Q: A phenylalanine, flanked by isoleucine and methionine, sits in a helical site on the target, a bacterial DUF3158 family protein.

The target reads: MFRQYRDIFERIENVREDIRKTIFMREQLIETFNQSLGGLRLSMRLRKRSGGLLAWRNIATRSSKQRDYDLLHYRDDLGRLPQTVRNQLLQFDKQRILLNLNWSMLQHESKQLNQAAKKIEANTTVIEPMLS

The starting nanobody reads: QVKLQQSGGGLVQPGGSLRLSCAASESVLGEAVLGWYRQAPGNQRELVATIFLDGLTTYADSVKGRFTISRDNAKNTVYLQMNNLEPGDTAVYYCNLKIVDRGGGPRNYWGQGTQVTVSS

Predicted structure:
Amino acid sequence: MFRQYRDIFERIENVREDIRKTIFMREQLIETFNQSLGGLRLSMRLRKRSGGLLAWRNIATRSSKQRDYDLLHYRDDLGRLPQTVRNQLLQFDKQRILLNLNWSMLQHESKQLNQAAKKIEANTTVIEPMLS
Amino acid sequence: QVKLQQSGGGLVQPGGSLRLSCAASESVLGEAVLGWYRQAPGNQRELVATIFLDGLTTYADSVKGRFTISRDNAKNTVYLQMNNLEPGDTAVYYCNLKIVDRGGGPRNYWGQGTQVTVSS
């Protein structure tokens, strides 16, 4: 609950720390995928146009129109893989979804906090001199 | 500052088992990427196993099905269970903790290393 103007800045700092953690975990997830499953025709990458979300990409597809980053879009390719590899892909996909959720929530909260702070500061700057 | 204290290891015959332990000085395992690395003489340090926040584990191809990484957050300890050991598993094993420190950037913390020797 925000009771005072300074509570916004405290929350902004906490959000910044959580963003740094999320960025690090995304980088580690991609690196771990490349080290353990990097020989697959599927890869995981950040897509900056989608707000920096982790997405699946079929490396064999060169079309820029490939925009479905859901793992199930590649289910025919999955069916050709050993069960242990499919299970690993599922676990990577769960982590991808959770990190994307955290990223999206943090970006939205950061935006809301900054907007609130700007409104309070702008109105205070105009009105406070009027009171004296 | 996270300090990592390793235990376990030693000499074992082929086909044997060992369990490595790595205790963290702080309660941070729930916020970190944990791993085990190994280095044989003359070789580069290589990743053996990783465990992520939600329990995602990965393994190098050479150890899949034989090694298991696990953690006990209550004991602040990460483990590597090594079964069916082979002479090629002979190396110094290092635990690793990767975390973003508050107010800082990414940090790697390393254990002191423990020798595992599989003599044929």
């Amino acid at each position: 609950m925000f009771r005072q103007y300074r509570d916004i800045f405290e929350r902004i700092e906490n959000v910044r720390e959580d963003i740094r953690k999320t960025i690090f975990m995304r980088e580690q997830l991609i690196e771990t995928f490349n080290q353990s499953l990097g020989g697959l025709r599927l890869s995981m990458r950040l897509r900056k146009r989608s707000g920096g979300l982790l997405a699946w990409r079929n490396i064999a597809t060169r079309s820029s129109k490939q925009r479905d980053y859901d793992l199930l879009h590649y289910r025919d390719d999955l069916g050709r893989l050993p069960q242990t590899v499919r299970n690993q892909l599922l676990q990577f996909d769960k982590q991808r979804i959770l990190l994307n959720l955290n990223w999206s929530m943090l970006q939205h909260e950061s935006k809301q906090l900054n907007q609130a702070a700007k409104k309070i500061e702008a109105n205070t700057t105009v009105i406070e001199p009027m009171l004296s | 500052q996270v300090k990592l204290q390793q235990s376990g290891g030693g000499l074992v015959q082929p086909g044997g088992s060992l369990r490595l332990s790595c205790a963290a000085s702080e309660s941070v395992l729930g916020e970190a990427v944990l791993g085990w690395y190994r280095q044989a003489p003359g070789n580069q340090r290589e990743l053996v196993a990783t465990i992520f926040l939600d329990g995602l584990t990965t393994y190098a191809d050479s150890v899949k099905g034989r090694f298991t990484i696990s953690r006990d957050n209550a004991k602040n300890t990460v483990y590597l269970q090594m079964n069916n050991l082979e002479p090629g598993d002979t190396a110094v094993y290092y635990c690793n903790l990767k975390i973003v420190d508050r107010g800082g950037g990414p940090r790697n913390y390393w254990g002191q290393g423990t020798q595992v020797t599989v003599s044929s």

How do they meet?

A: That phenylalanine, target F24, lies against the binder's CDR3 loop, while CDR2 covers target M25, L29 and T32. Numbering is sequential along each chain, with no antibody scheme. All structures and outcomes here are computed, and none is measured.

Q: What does the binder swap E31L do in CDR1?

A: It ranks higher and becomes the parent sequence, the base for further swaps. Binder E31 gives up a salt bridge to target K21, and leucine only grazes target K21 and M25. The benefit may be indirect, since binder V33 now reaches target F24, and binder L53 reaches target Q95 and L99.

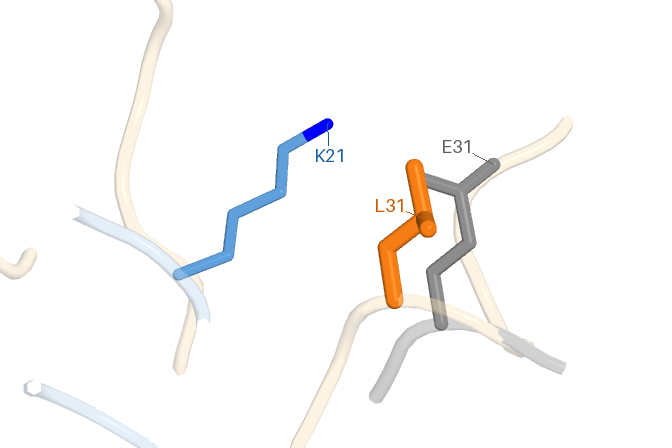
E31L is shown beside target K21, with the old side chain gray, the new one orange and the target blue. Dashes in these pictures mark polar contacts in a single prediction; the text goes by what most predictions agree on, which may be fewer bonds.

Q: What about D54T, D101R and P106Q together?

A: The set is computed to be unfavorable. In the parent sequence, binder P106 rests on target F24, while both aspartates make only marginal contact. A polar glutamine may suit that ring less, but the variant has no reliable pose to confirm it.

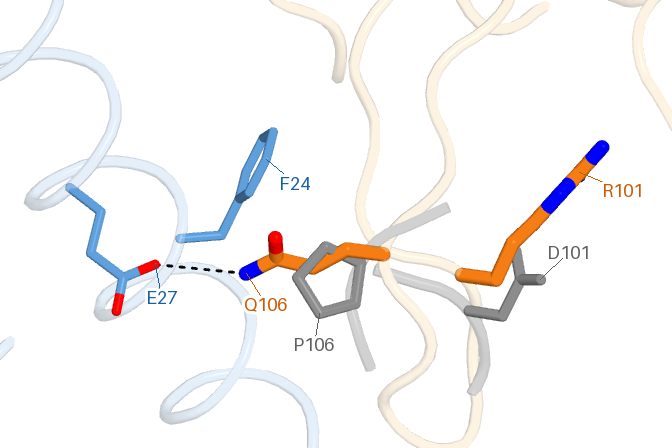
P106Q and D101R appear with target F24 and E27.

Q: And L53I, K98I and I99M?

A: This step ranks far lower. Binder L53 had lain against target M25, Q95 and L99, while binder K98 and I99 skimmed target F24. The variant cannot be placed with confidence, so the cause stays open.

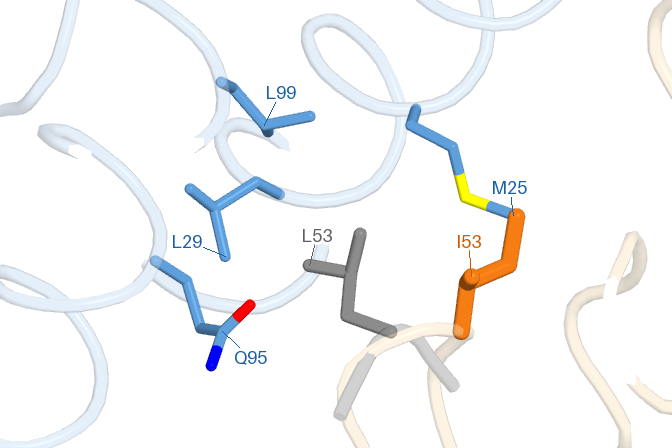
L53I is overlaid on the earlier pose, among target M25, L29, Q95 and L99.

Q: How do L56F, V100M and D101P fare?

A: They give a better predicted binder, and all three carry forward. In CDR2, F56 keeps target Q91 and trades target F92 for L29 and Q95, plausibly because a broad ring can span leucine and glutamine side chains. Binder M100 stays on target F24, and the backbone of binder P101 hydrogen-bonds to target R20. Framework Y37 and L47 also engage target Q35. No single swap can take the credit.

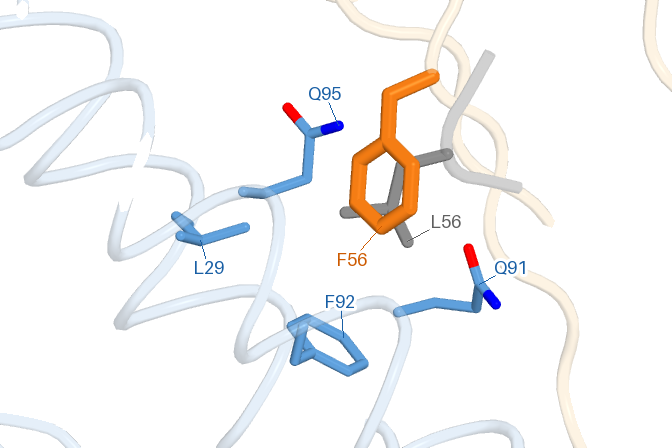
L56F is drawn with target L29, Q91, F92 and Q95.

Q: What if F56L and M100V restore earlier residues, alongside I99T?

A: The result is inferior by the score. Binder L56 touches target F92 but misses L29, and the framework lets go of target Q35. Those losses may matter most, since binder V100 still meets target F24 and binder position 99 stays peripheral.

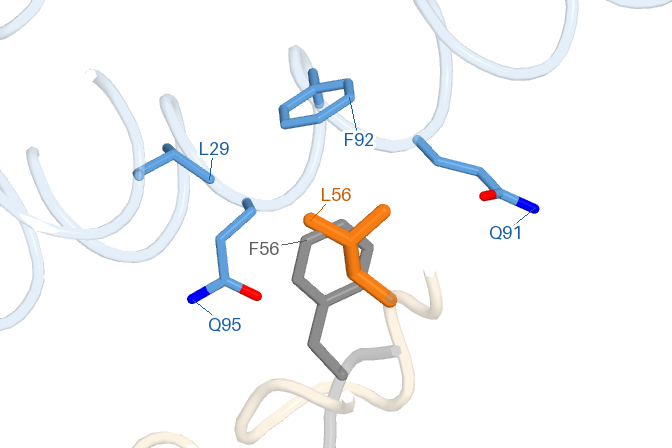
F56L is seen against target L29, Q91, F92 and Q95.

Q: What comes of L31W, F56T and I99F?

A: A much poorer predicted binder. Binder W31 gains target K21 and binder T56 hydrogen-bonds to target Q95, but the contact with target L29 disappears. Binder V33 and K98 also leave target F24, which binder F99 hardly reaches. The new contacts apparently cannot replace the lost packing.

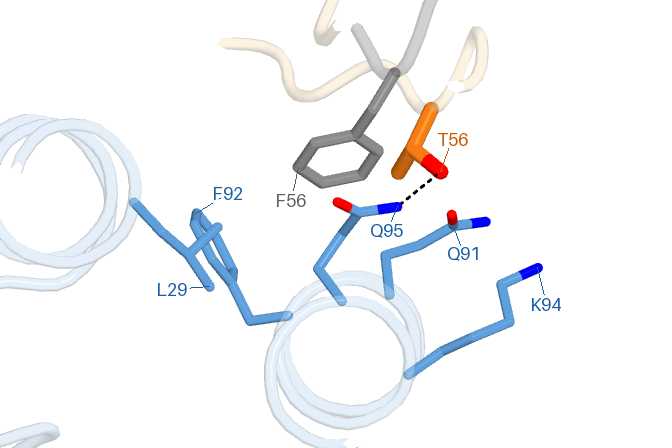
F56T is shown with target L29, Q91, F92, K94 and Q95.

Q: And V33W, L53V and F56L?

A: They are computed to be strongly unfavorable. Binder W33 leaves target F24 for T32, which binder T58 no longer touches, suggesting that the bulky indole displaces a neighbor. Binder V53 keeps target M25, while binder L56 again misses target L29.

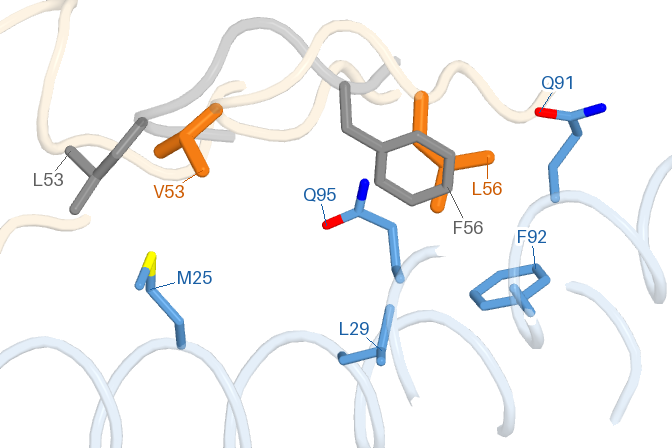
F56L and L53V appear with target M25, L29, Q91, F92 and Q95.

Q: What happens with T50N, K98I and R102N?

A: The variant ranks far lower and has no dependable pose. In the parent sequence, binder K98 lies on target F24 and forms a salt bridge with target E31, while binder R102 meets target E17. Lysine offers both a hydrocarbon stem and a charged tip, so isoleucine may do only half the job, though the other swaps could contribute.

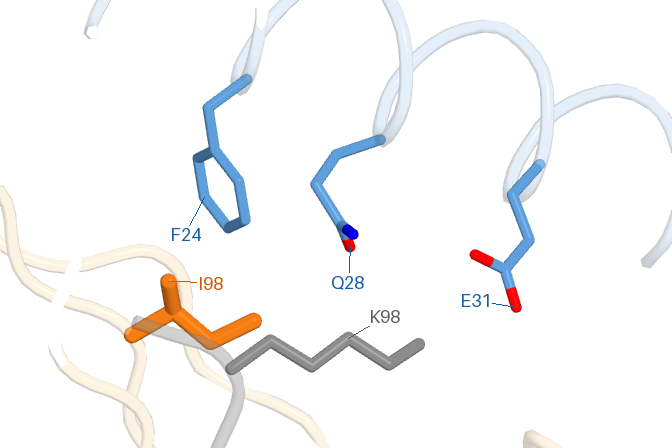
K98I is drawn beside target F24, Q28 and E31.

Q: How about F56Q, G103E and G104E?

A: That step is far inferior by the score, with no trustworthy placement. It removes the binder's F56 ring and two CDR3 glycines, of which G104 bonded through its backbone to target R20. Glutamates might restrict the loop or repel target E17.

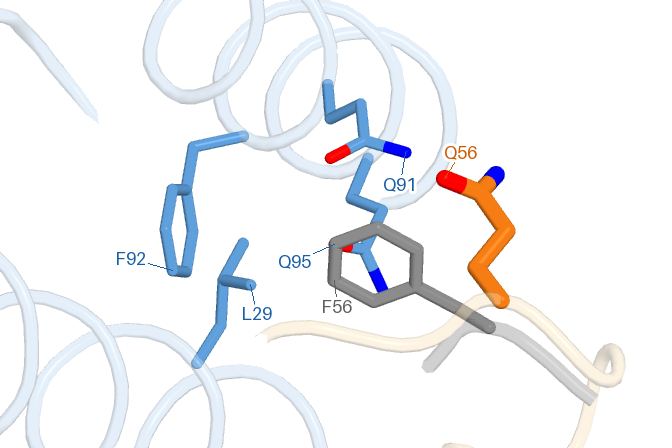
F56Q is shown among target L29, Q91, F92 and Q95.

Q: And K98F with R102N and G103E?

A: Predicted binding is much poorer, and the pose is uncertain. Phenylalanine cannot keep the salt bridge to target E31. Removing two positive charges and adding a negative one may also suit the surroundings of target E17 and E31 badly.

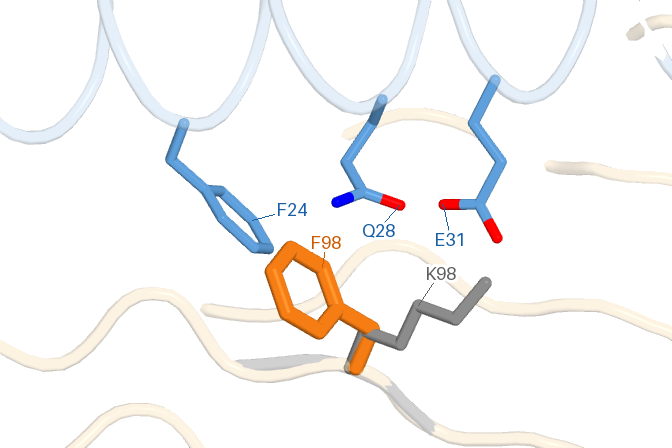
K98F is overlaid on the earlier pose near target F24, Q28 and E31.

Q: What does P101N do alone?

A: It ranks about level, so the parent sequence keeps proline. Binder positions 101 and 104 lose their backbone bonds to target R20, while binder L53, D54 and M100 gain packing that may compensate.

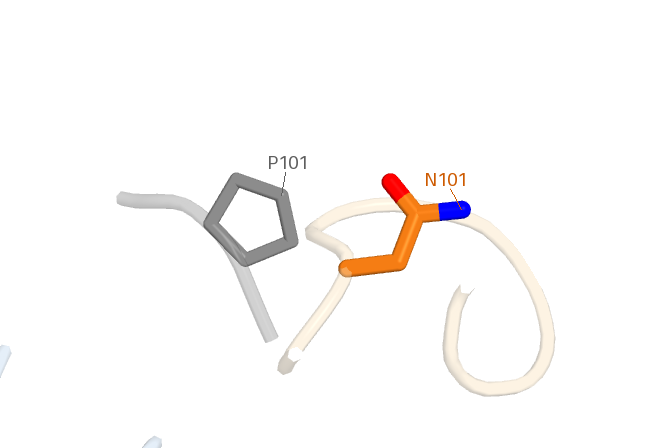
P101N is shown with the old binder laid onto the new pose and no target residue close enough to draw.

Q: What about F52L, K98T and R102H?

A: The combination is computed to be highly unfavorable, and no pose is convincing. Binder F52 had spanned target M25, Q28, L29 and T32, a stretch leucine may cover less well. The simultaneous loss of binder K98 and R102 prevents singling it out.

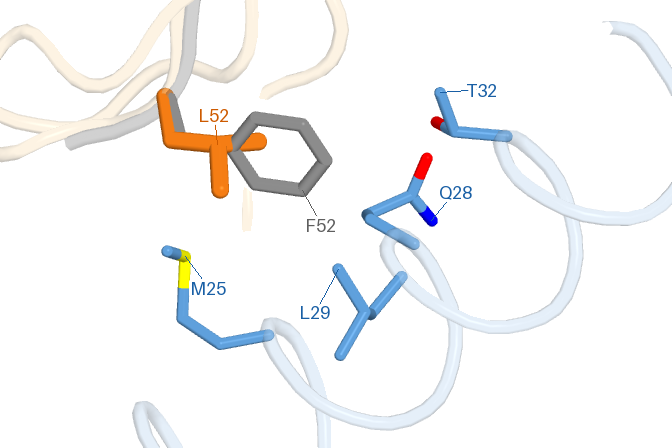
F52L is overlaid on the earlier pose with target M25, Q28, L29 and T32.

Q: And Y59L by itself?

A: It is essentially tied by the score and is not kept. This CDR2 position goes from grazing target Q88 to a backbone hydrogen bond with it. Binder R102 gains a bond to target N14, while binder P101 loses its bond to target R20.

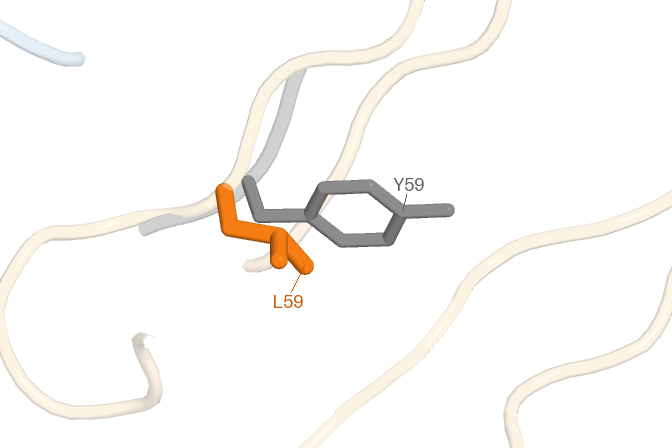
Y59L appears with no target residue near enough to draw.

Q: How do T57I, P106I and R107L turn out?

A: They rank higher and join the parent sequence. Binder P106 had no lasting contact by this stage, whereas I106 settles against target F24, a natural partner for a branched hydrocarbon. Binder L53 also reaches that ring, and binder D54 gains target M25 and a hydrogen bond to target Q95, although binder R102 and G104 lose contacts. Binder I57 and L107 make no steady contact, but indirect contributions remain possible.

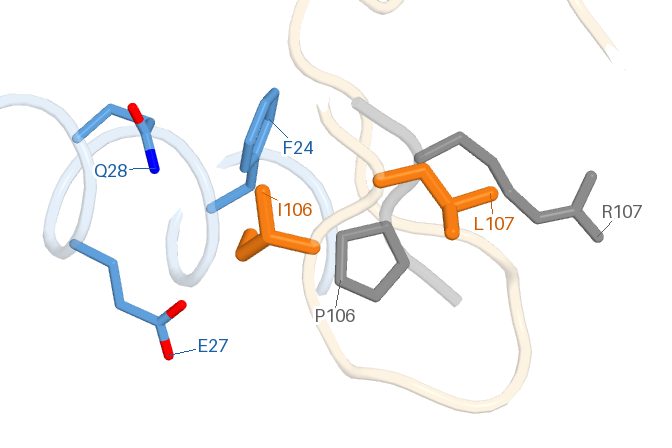
P106I and R107L are drawn with target F24, E27 and Q28.

Q: What does M100P do?

A: It yields a poorer predicted binder. Both residues touch target F24 and bond through the backbone to target R20, so their own contacts do not explain the drop. Elsewhere, binder F52 loses target M25.

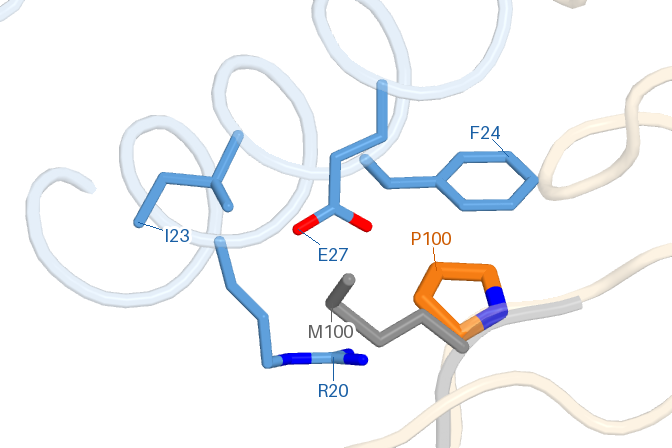
M100P is seen with target R20, I23, F24 and E27.

Q: And L31P?

A: This swap ranks lower. Proline sits against target K21 and F24, which leucine only brushed, but binder L53 loses target K21, F24 and M25. Closer CDR1 contact may come at CDR2's expense.

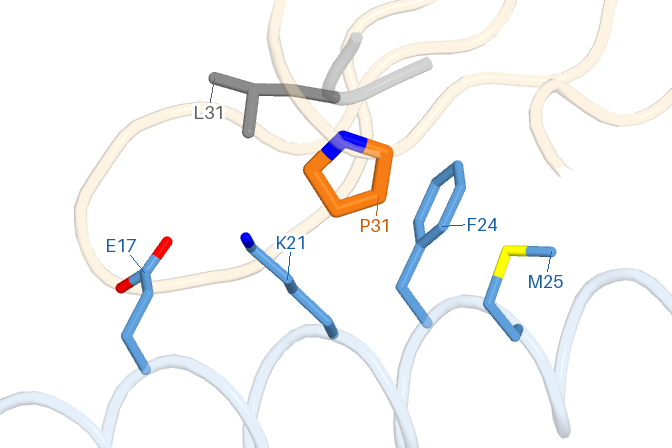
L31P is shown beside target E17, K21, F24 and M25.

Q: Which design leads overall?

A: The one carrying E31L, L56F, T57I, V100M, D101P, P106I and R107L. It ranks far higher than the start, with moderate confidence in its predicted interface.

Its sequence is: QVKLQQSGGGLVQPGGSLRLSCAASESVLGLAVLGWYRQAPGNQRELVATIFLDGFITYADSVKGRFTISRDNAKNTVYLQMNNLEPGDTAVYYCNLKIMPRGGGILNYWGQGTQVTVSS

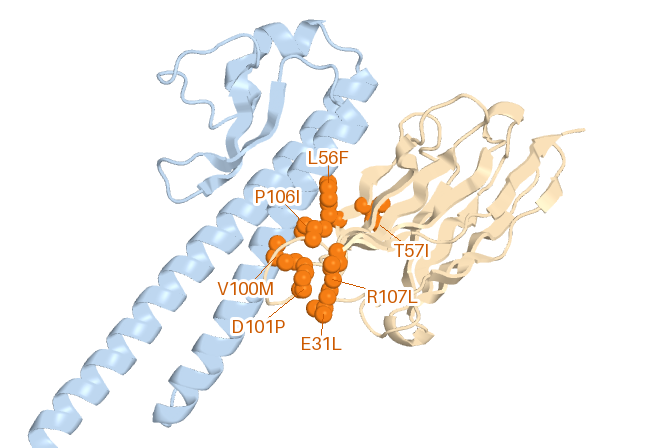
The whole complex shows the target in pale blue and the binder in pale orange, with side chains changed from the start as orange spheres.

Q: What does this target want from a binder?

A: The predictions favor nonpolar side chains around target F24, supplied by binder V33, L53, M100 and I106. They also favor aromatic rings at binder 52 and 56, which share target L29 and reach neighboring glutamines. Hydrogen bonds complete the modelled interface, from binder Y37, D54, D61 and the M100 backbone to target Q35, Q95, T84 and R20, respectively.

They disfavor proline at binder 31 or 100. Less certainly, because these swaps come in groups, they argue against smaller residues at binder 52 or 56, tryptophan at 33 and glutamate at 103 or 104. Keeping binder K98 also looks prudent: it is not among the final design's main contacts, yet every step replacing it ranks far lower.